# A nanobody against a helical face of a Nocardia DUF4254 protein

The surface covered by this nanobody was a largely helical face of the DUF4254 domain-containing protein from Nocardia terpenica. Aromatic and aliphatic side chains formed its middle, with polar residues and loops around the edges. None of the binders described here was made or assayed, so all structures and binding effects are predictions.

Target sequence: MTAIDQYAAARTTTLFPATGTMVAALRGSMNVPLSPLTQAAYELASKYRELIRDPSANELIHAQIAEIEARIDQLVTTQLPRSAADQVPPTVGAVINSLAMLWPLAEWALQRHPSTDGRLHRVWFRLAEVHNLYSDFVSNDPMEPVQLPTWSVIEAMRRELEK

Starting nanobody: QVQLVESGGGLVQAGGSLRLSCAASGSISSIISMGWYRQAPGKERELVAAIFLYSITKYADSVKGRFTISRDNAKNTVYLQMNSLKPEDTAVYYCNFESLSYSGGSYVFQEYWGKGTPVTVSS

Structure prediction before any mutation:
């Protein structure tokens, strides 16, 4: 089996959670079977939920986030055969990290703003883009190019939504 | 061309119920949200209820506990069950769909509006 075949098999196996399972973990559900990857995603989204609810968070929370993100990156690369891991772009870890920011932001925004607000629509549009990207990955479909938001972008979107 | 078609409006006595339906007449890819807005004469259009990905809902405070939004994804149809209707609920009710489509190398936001269905609640 070639490295490409092993990578394709990993994308279509239980190595990477189905989109619904991943989303349930990111939303804080305890009723989903947790793997090391869904557990890390659950923890990451919990930390970003803390930051979104209270942006005066200190350096400790940011250090904890960086540690969890590094753990996600390791899980993504070490779950594949060595030759396949060398050829996999590190974008799936970044997709999961982005979802862990976007789901808390989108839910927080929805509870606080009218659905006619263009800023609310922009958040849900960004969430849908990245959500589809993860779905394409686990379905072994072509991943469309999408610019993933950084925390600074998410923080700016949150500030706009407060006004 | 995709069109949204509302139905179920009409005249009803206060305290009564109506069920609105809205269906797409064509294919819509990757629906983000479905919702209902209303506009009374001389007033701005306002949100009534919306349903997002994974059935996450939002209601206007004035309708909470009385109205229920639901969807049938297989039919691209959204419903609004309106109970305990009040004269203040008199308006034209519009459905709204928002979707994500991939076109020209990027995702594009698409918004669809129905033509509206009148609801009159008499005292």
């Amino acid at each position: 089996m070639t490295a490409i075949d092993q990578y394709a098999a990993a994308r279509t196996t239980t190595l990477f959670p189905a989109t619904g399972t991943m989303v349930a973990a990111l939303r804080g559900s305890m009723n989903v079977p947790l793997s090391p990857l869904t557990q890390a995603a659950y923890e990451l989204a919990s930390k970003y939920r803390e930051l979104i609810r209270d942006p005066s968070a200190n350096e400790l929370i940011h250090a904890q986030i960086a540690e969890i993100e590094a753990r996600i990156d390791q899980l993504v690369t070490t779950q594949l055969p060595r030759s396949a891991a060398d050829q996999v772009p590190p974008t799936v870890g970044a997709v999961i990290n982005s979802l862990a920011m976007l789901w808390p932001l989108a839910e927080w925004a929805l509870q606080r703003h009218p659905s006619t607000d263009g800023r609310l629509h922009r958040v849900w549009f960004r969430l849908a883009e990245v959500h589809n990207l993860y779905s394409d990955f686990v379905s072994n479909d072509p991943m469309e190019p999408v610019q993933l938001p950084t925390w600074s972008v998410i923080e700016a979107m949150r500030r706009e939504l407060e006004k | 061309q995709v069109q949204l078609v509302e139905s179920g409006g009409g005249l009803v006595q206060a305290g009564g119920s109506l069920r609105l339906s809205c269906a797409a007449s064509g294919s819509i890819s990757s629906i983000i949200s479905m919702g209902w807005y209303r506009q009374a004469p001389g007033k701005e259009r306002e949100l009534v209820a919306a349903i997002f990905l994974y059935s996450i809902t939002k209601y206007a405070d004035s309708v909470k506990g009385r109205f229920t939004i639901s969807r049938d994804n297989a039919k691209n149809t959204v419903y609004l069950q309106m109970n305990s209707l009040k004269p203040e609920d008199t308006a034209v009710y519009y459905c709204n769909f928002e979707s994500l489509s991939y076109s020209g190398g990027s995702y594009v936001f698409q918004e669809y509006w129905g033509k509206g269905t009148p609801v009159t609640v008499s005292s």

Numbering is sequential along each chain and follows no antibody scheme. Every swap was in the binder, and each variant was built on and compared with the incumbent, the best design up to that point.

## CDR2 and CDR3 across the helical face

The first variant combined F52Y, Y54R and Y102L, and its predicted affinity was far lower. In the starting binder, F52 lay against target L110 and W124, while Y54 touched target V23 and W103 and hydrogen-bonded to H131. Binder Y102 formed a hydrogen bond with target E144. The variant could not be placed reliably. Adding a hydroxyl and a charge to a mostly nonpolar patch may have been costly, but the swaps were not separated.

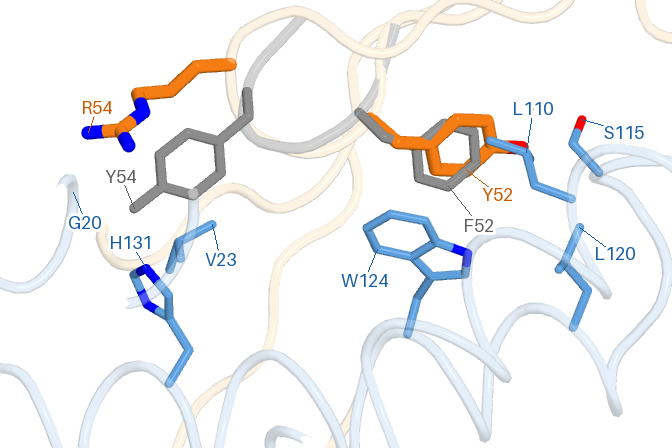
Y54R and F52Y laid onto the earlier pose near target V23, L110, W124 and H131, with old side chains gray, new ones orange and target residues blue. Only one of the repeated predictions is pictured each time, with dashes for its possible hydrogen bonds; the text goes by what most predictions agree on, which may be fewer bonds.

L53I, I56K and F109R together ranked far worse. Binder L53 had rested on target W124, binder I56 on target R27 and W103, and binder F109 on target F125. No dependable pose emerged. A lysine beside target R27 could have been repelled, and arginine may have been a poor substitute for a ring against F125.

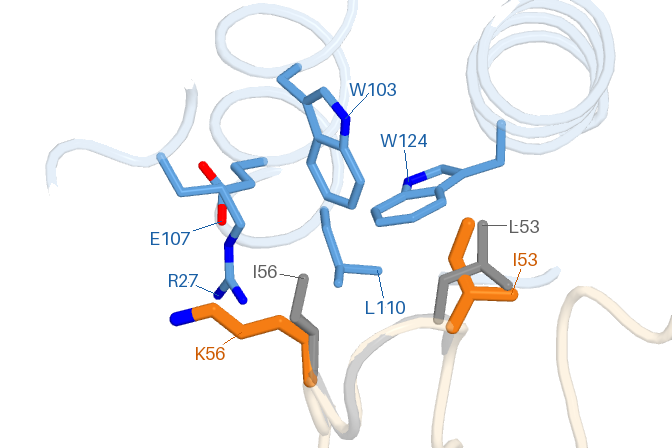
I56K and L53I laid onto the earlier pose, with target R27, W103 and W124.

A variant carrying S30Q, I56H and Y102N was far inferior by the score. Binder S30 had only grazed target N132, whereas the other swaps replaced the side chains meeting target R27, W103 and E144. With the new binding mode uncertain, the loss could not be assigned to any one swap.

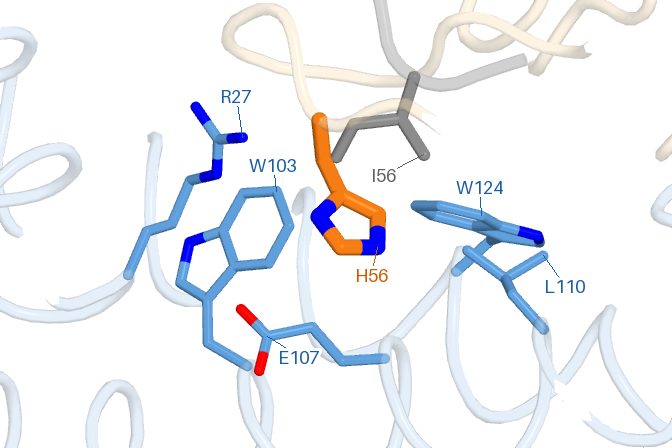
I56H among target R27, W103, E107 and W124.

Y107F alone was predicted to be strongly deleterious. The binder tyrosine had lain against target E129, E144 and V146, and the phenylalanine variant had no trustworthy placement. Only a hydroxyl was removed. It had shown no hydrogen bond to the target, but its polarity may have suited this acidic edge.

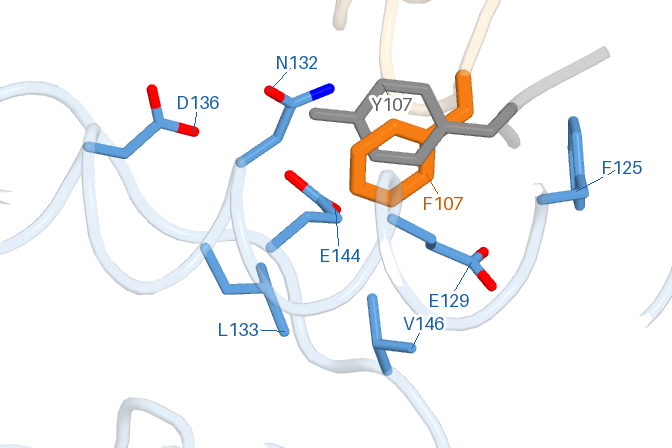
Y107F beside target E129, N132, E144 and V146.

With F52L, predicted affinity was much lower. The binder's ring had covered target L110 and W124, and without it the complex could not be modelled with confidence. Leucine is also hydrophobic, which suggested that the size or flat face of phenylalanine mattered here.

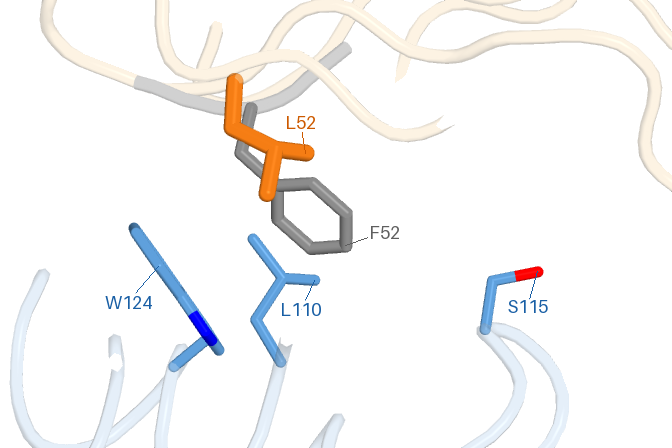
F52L with target L110, S115 and W124.

I56Y was predicted to be about neutral. Where isoleucine had touched target R27 and W103, tyrosine hydrogen-bonded to R27, W103 and E107 and also reached L110 and W124. Elsewhere, binder I32 gained contact with target W124, and binder L53 with target A128. The richer interface brought no clear advantage, perhaps because polar groups must give up water to pair with each other. The swap was not kept.

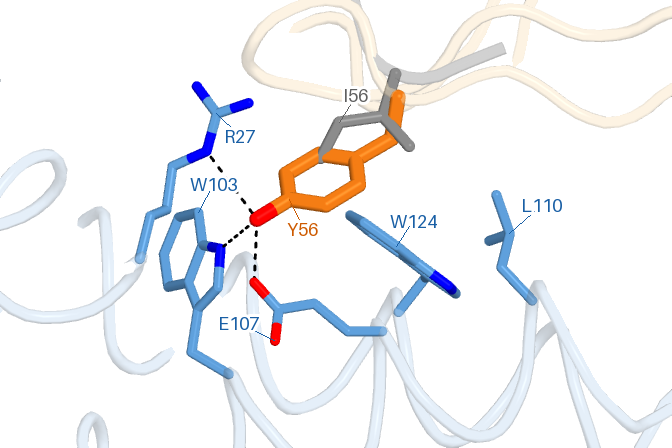
I56Y with target R27, W103, E107, L110 and W124.

The combination of F52L, Y102F and Y107K ranked far worse. It replaced the ring on target L110 and W124, the hydroxyl available to target E144, and the tyrosine along target E129 and V146. Lysine might seem suited to those glutamates, but no reliable pose showed where it went, and F52L had already been deleterious alone. The starting design remained the incumbent.

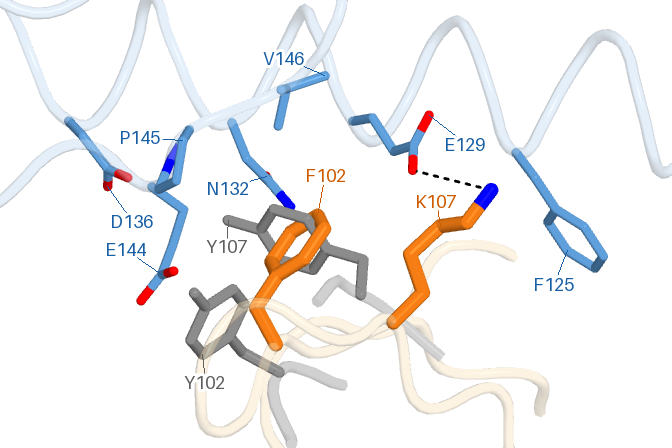
Y107K and Y102F near target E129, E144 and V146.

## In and around the aromatic patch

S101R was superior by the score and was carried forward. Neither serine nor arginine at this CDR3 position held a steady contact with the target. Binder I32 gained contact with target W124, while binder L100 lost contact with target E129. These changes did not explain the gain, although an effect on loop shape or a longer-range attraction to the target's acidic residues was possible.

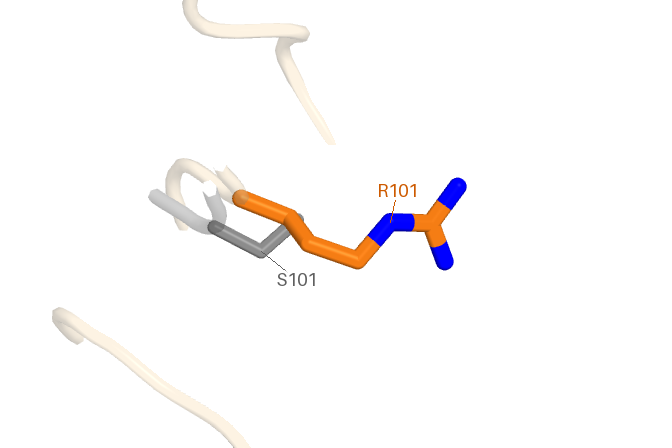
S101R, with no target residue close enough to be drawn.

On the new incumbent, L53I gave far lower predicted affinity. Leucine had sat against target W124 and A128, and the isoleucine variant found no convincing pose. The two residues are the same size, so branching nearer the backbone may have disturbed the fit of CDR2 in this background.

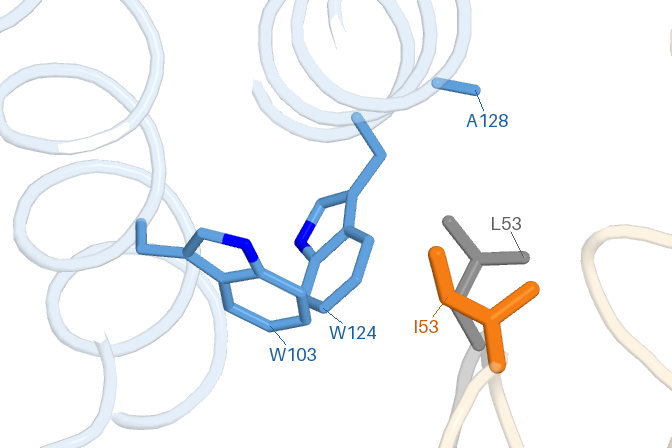
L53I near target W103, W124 and A128.

Y102D was predicted to be highly deleterious. The binder tyrosine had leaned on target E144, and the variant's contacts could not be established. Trading a broad ring for a short acid beside a glutamate plausibly removed contact and added repulsion.

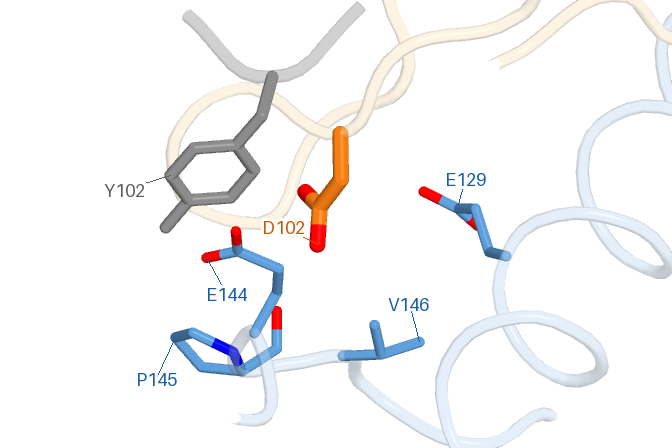
Y102D laid onto the earlier pose, with target E129, E144, P145 and V146.

F109I ranked far worse than the incumbent. Isoleucine still touched target F125, as phenylalanine had, so the mere presence of that contact did not explain the result. A pairing of aromatic rings may have provided a fit that the aliphatic side chain could not.

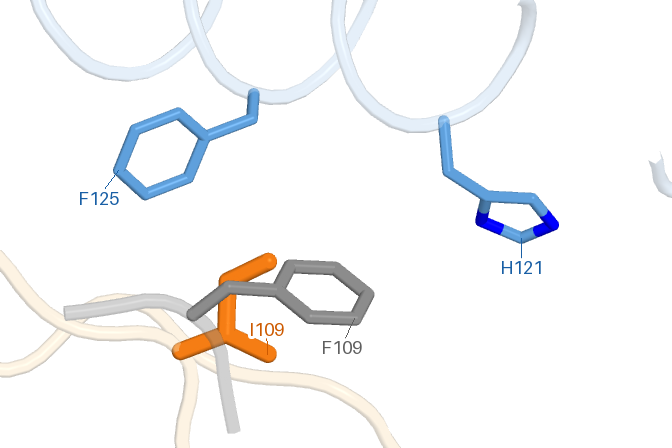
F109I beside target H121 and F125.

F109V, at the same position, was far inferior by the score. Valine also kept contact with target F125. Binder L100 regained target E129, but binder S30 lost a hydrogen bond to target N132 and binder L53 came away from target W124. Both branched replacements thus pointed to a preference for a ring at binder position 109.

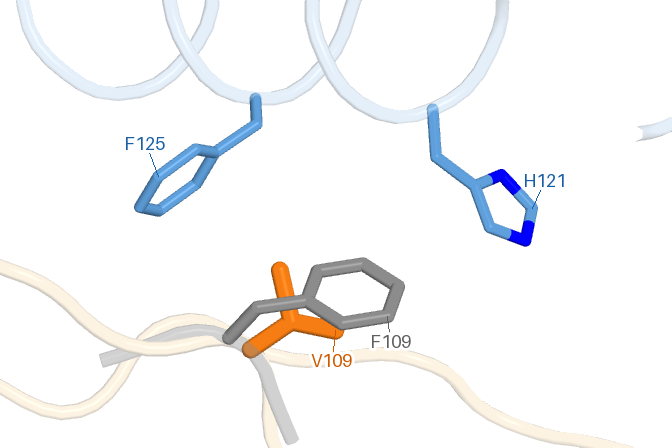
F109V beside target H121 and F125.

For F52L, Y54F and Y107V together, predicted affinity was far lower. The original side chains had spanned the site, from target V23 and W103 through W124 to E144 and V146, and the variant's placement was uncertain. Y54F removed the hydroxyl able to bond with target H131, but with F52L also present, the result said little about that hydroxyl.

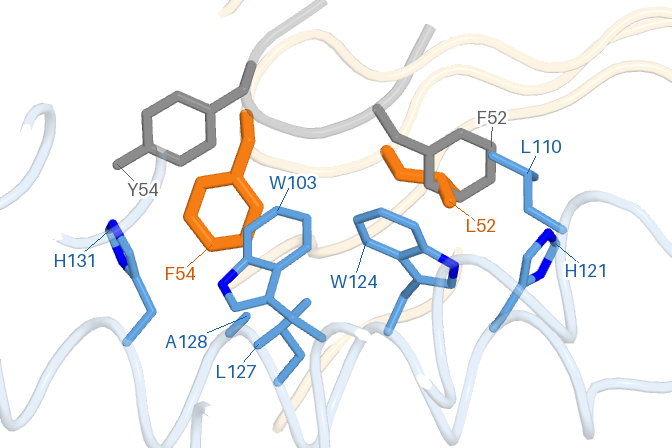
Y54F and F52L with target W103, L110, W124 and H131.

Y54M by itself ranked much worse. Tyrosine had contacted target V23, W103 and H131, whereas methionine touched only H131, without the hydrogen bond, and the nanobody shifted. Binder L53 now met target W103, binder I56 met target L110, and the backbone of binder S55 bonded to target R27. In CDR1, S30 lost its bond to target N132, and I32 left target F125 and A128. The tyrosine therefore seemed to help set the orientation of the whole binder.

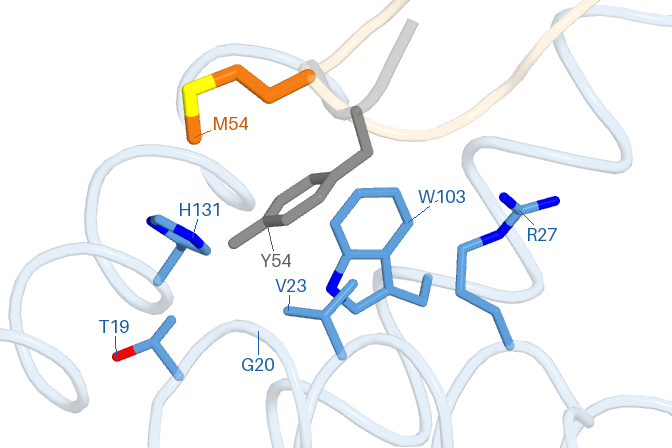
Y54M among target T19, V23, R27, W103 and H131.

## The base of CDR3 and the neighbouring CDR2 contacts

E98W was predicted to be beneficial and joined S101R in the incumbent. Glutamate had hydrogen-bonded to target H121; tryptophan gave up that bond and lay against both G118 and H121. Binder S33 became the histidine's hydrogen-bond partner. In the framework, Y37 gained a bond to the backbone of target T116 and L47 came into contact with the same residue, while binder S30 lost its bond to target N132. The broad indole probably covered this end of the helix better and helped seat the framework against the adjacent target loop.

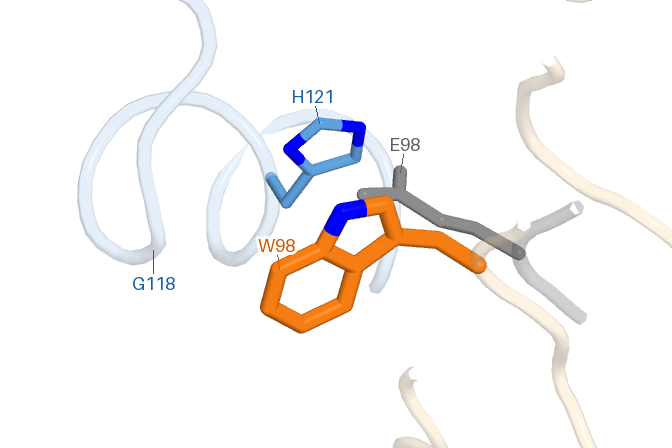
E98W with target G118 and H121.

L53I, I56V and L100M together ranked better, and all were kept. Binder I53 touched target W124 and A128, where leucine in this incumbent had touched only W124. Binder V56 retained target W103 and W124 but no longer reached R27 or L110, and binder M100 retained target F125 and A128 but not E129. Binder Y54 gained contact with target T19, and binder Y107 bonded to target N132. The hydrogen bonds from binder Y54 to target H131 and binder Y102 to target E144 disappeared, as did the contact of binder I32 with target A128.

No single swap could be credited. L53I had been strongly deleterious alone, so its effect apparently depended on context. The smaller valine nearby may have made room for it, though M100 or the earlier W98 could also have contributed.

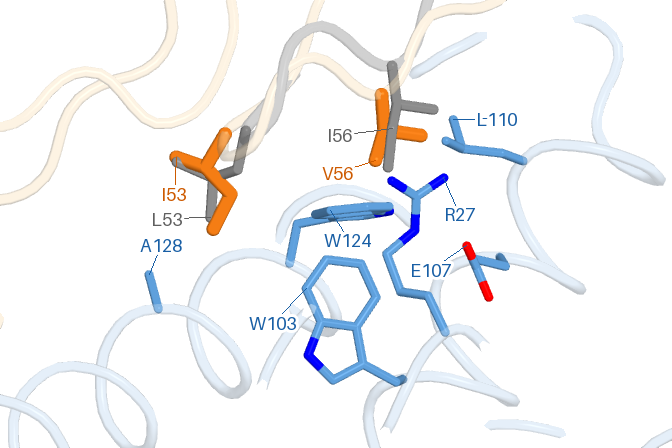
I56V and L53I with target R27, W103, L110, W124 and A128.

## The interface as a whole

That last variant was the best overall and ranked far better than the start, with a confidently predicted interface. It carried L53I, I56V, E98W, L100M and S101R.

Final nanobody: QVQLVESGGGLVQAGGSLRLSCAASGSISSIISMGWYRQAPGKERELVAAIFIYSVTKYADSVKGRFTISRDNAKNTVYLQMNSLKPEDTAVYYCNFWSMRYSGGSYVFQEYWGKGTPVTVSS

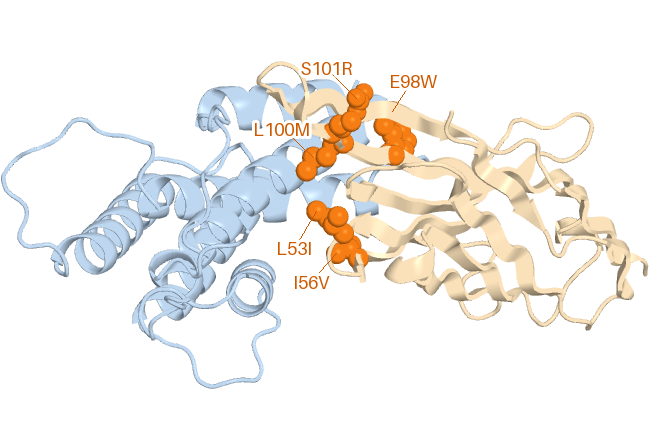
The final complex, with the target pale blue, the binder pale orange and side chains that differ from the start as orange spheres.

The predictions favored aromatic binder side chains across this face: F52 on target L110 and W124, Y54 among target V23, W103 and H131, W98 over target G118 and H121, and F109 against target F125. At the acidic edge they favored binder Y107 with its hydroxyl, and tyrosine over aspartate at 102. Binder Y37 and K58 hydrogen-bonded to the target loop around S115, although neither was varied.

Between the rings, the preferred binder had medium or small hydrophobic side chains at 53, 56 and 100, best judged as a set, along with arginine at 101 just off the interface. The predictions argued against aliphatic replacements at binder positions 52, 54 and 109, an acid facing target E144, and L53I in isolation. Extra hydrogen bonds from position 56 earned no clear gain, so the modelled preference appeared to be for well-fitted rings with compatible nonpolar neighbours.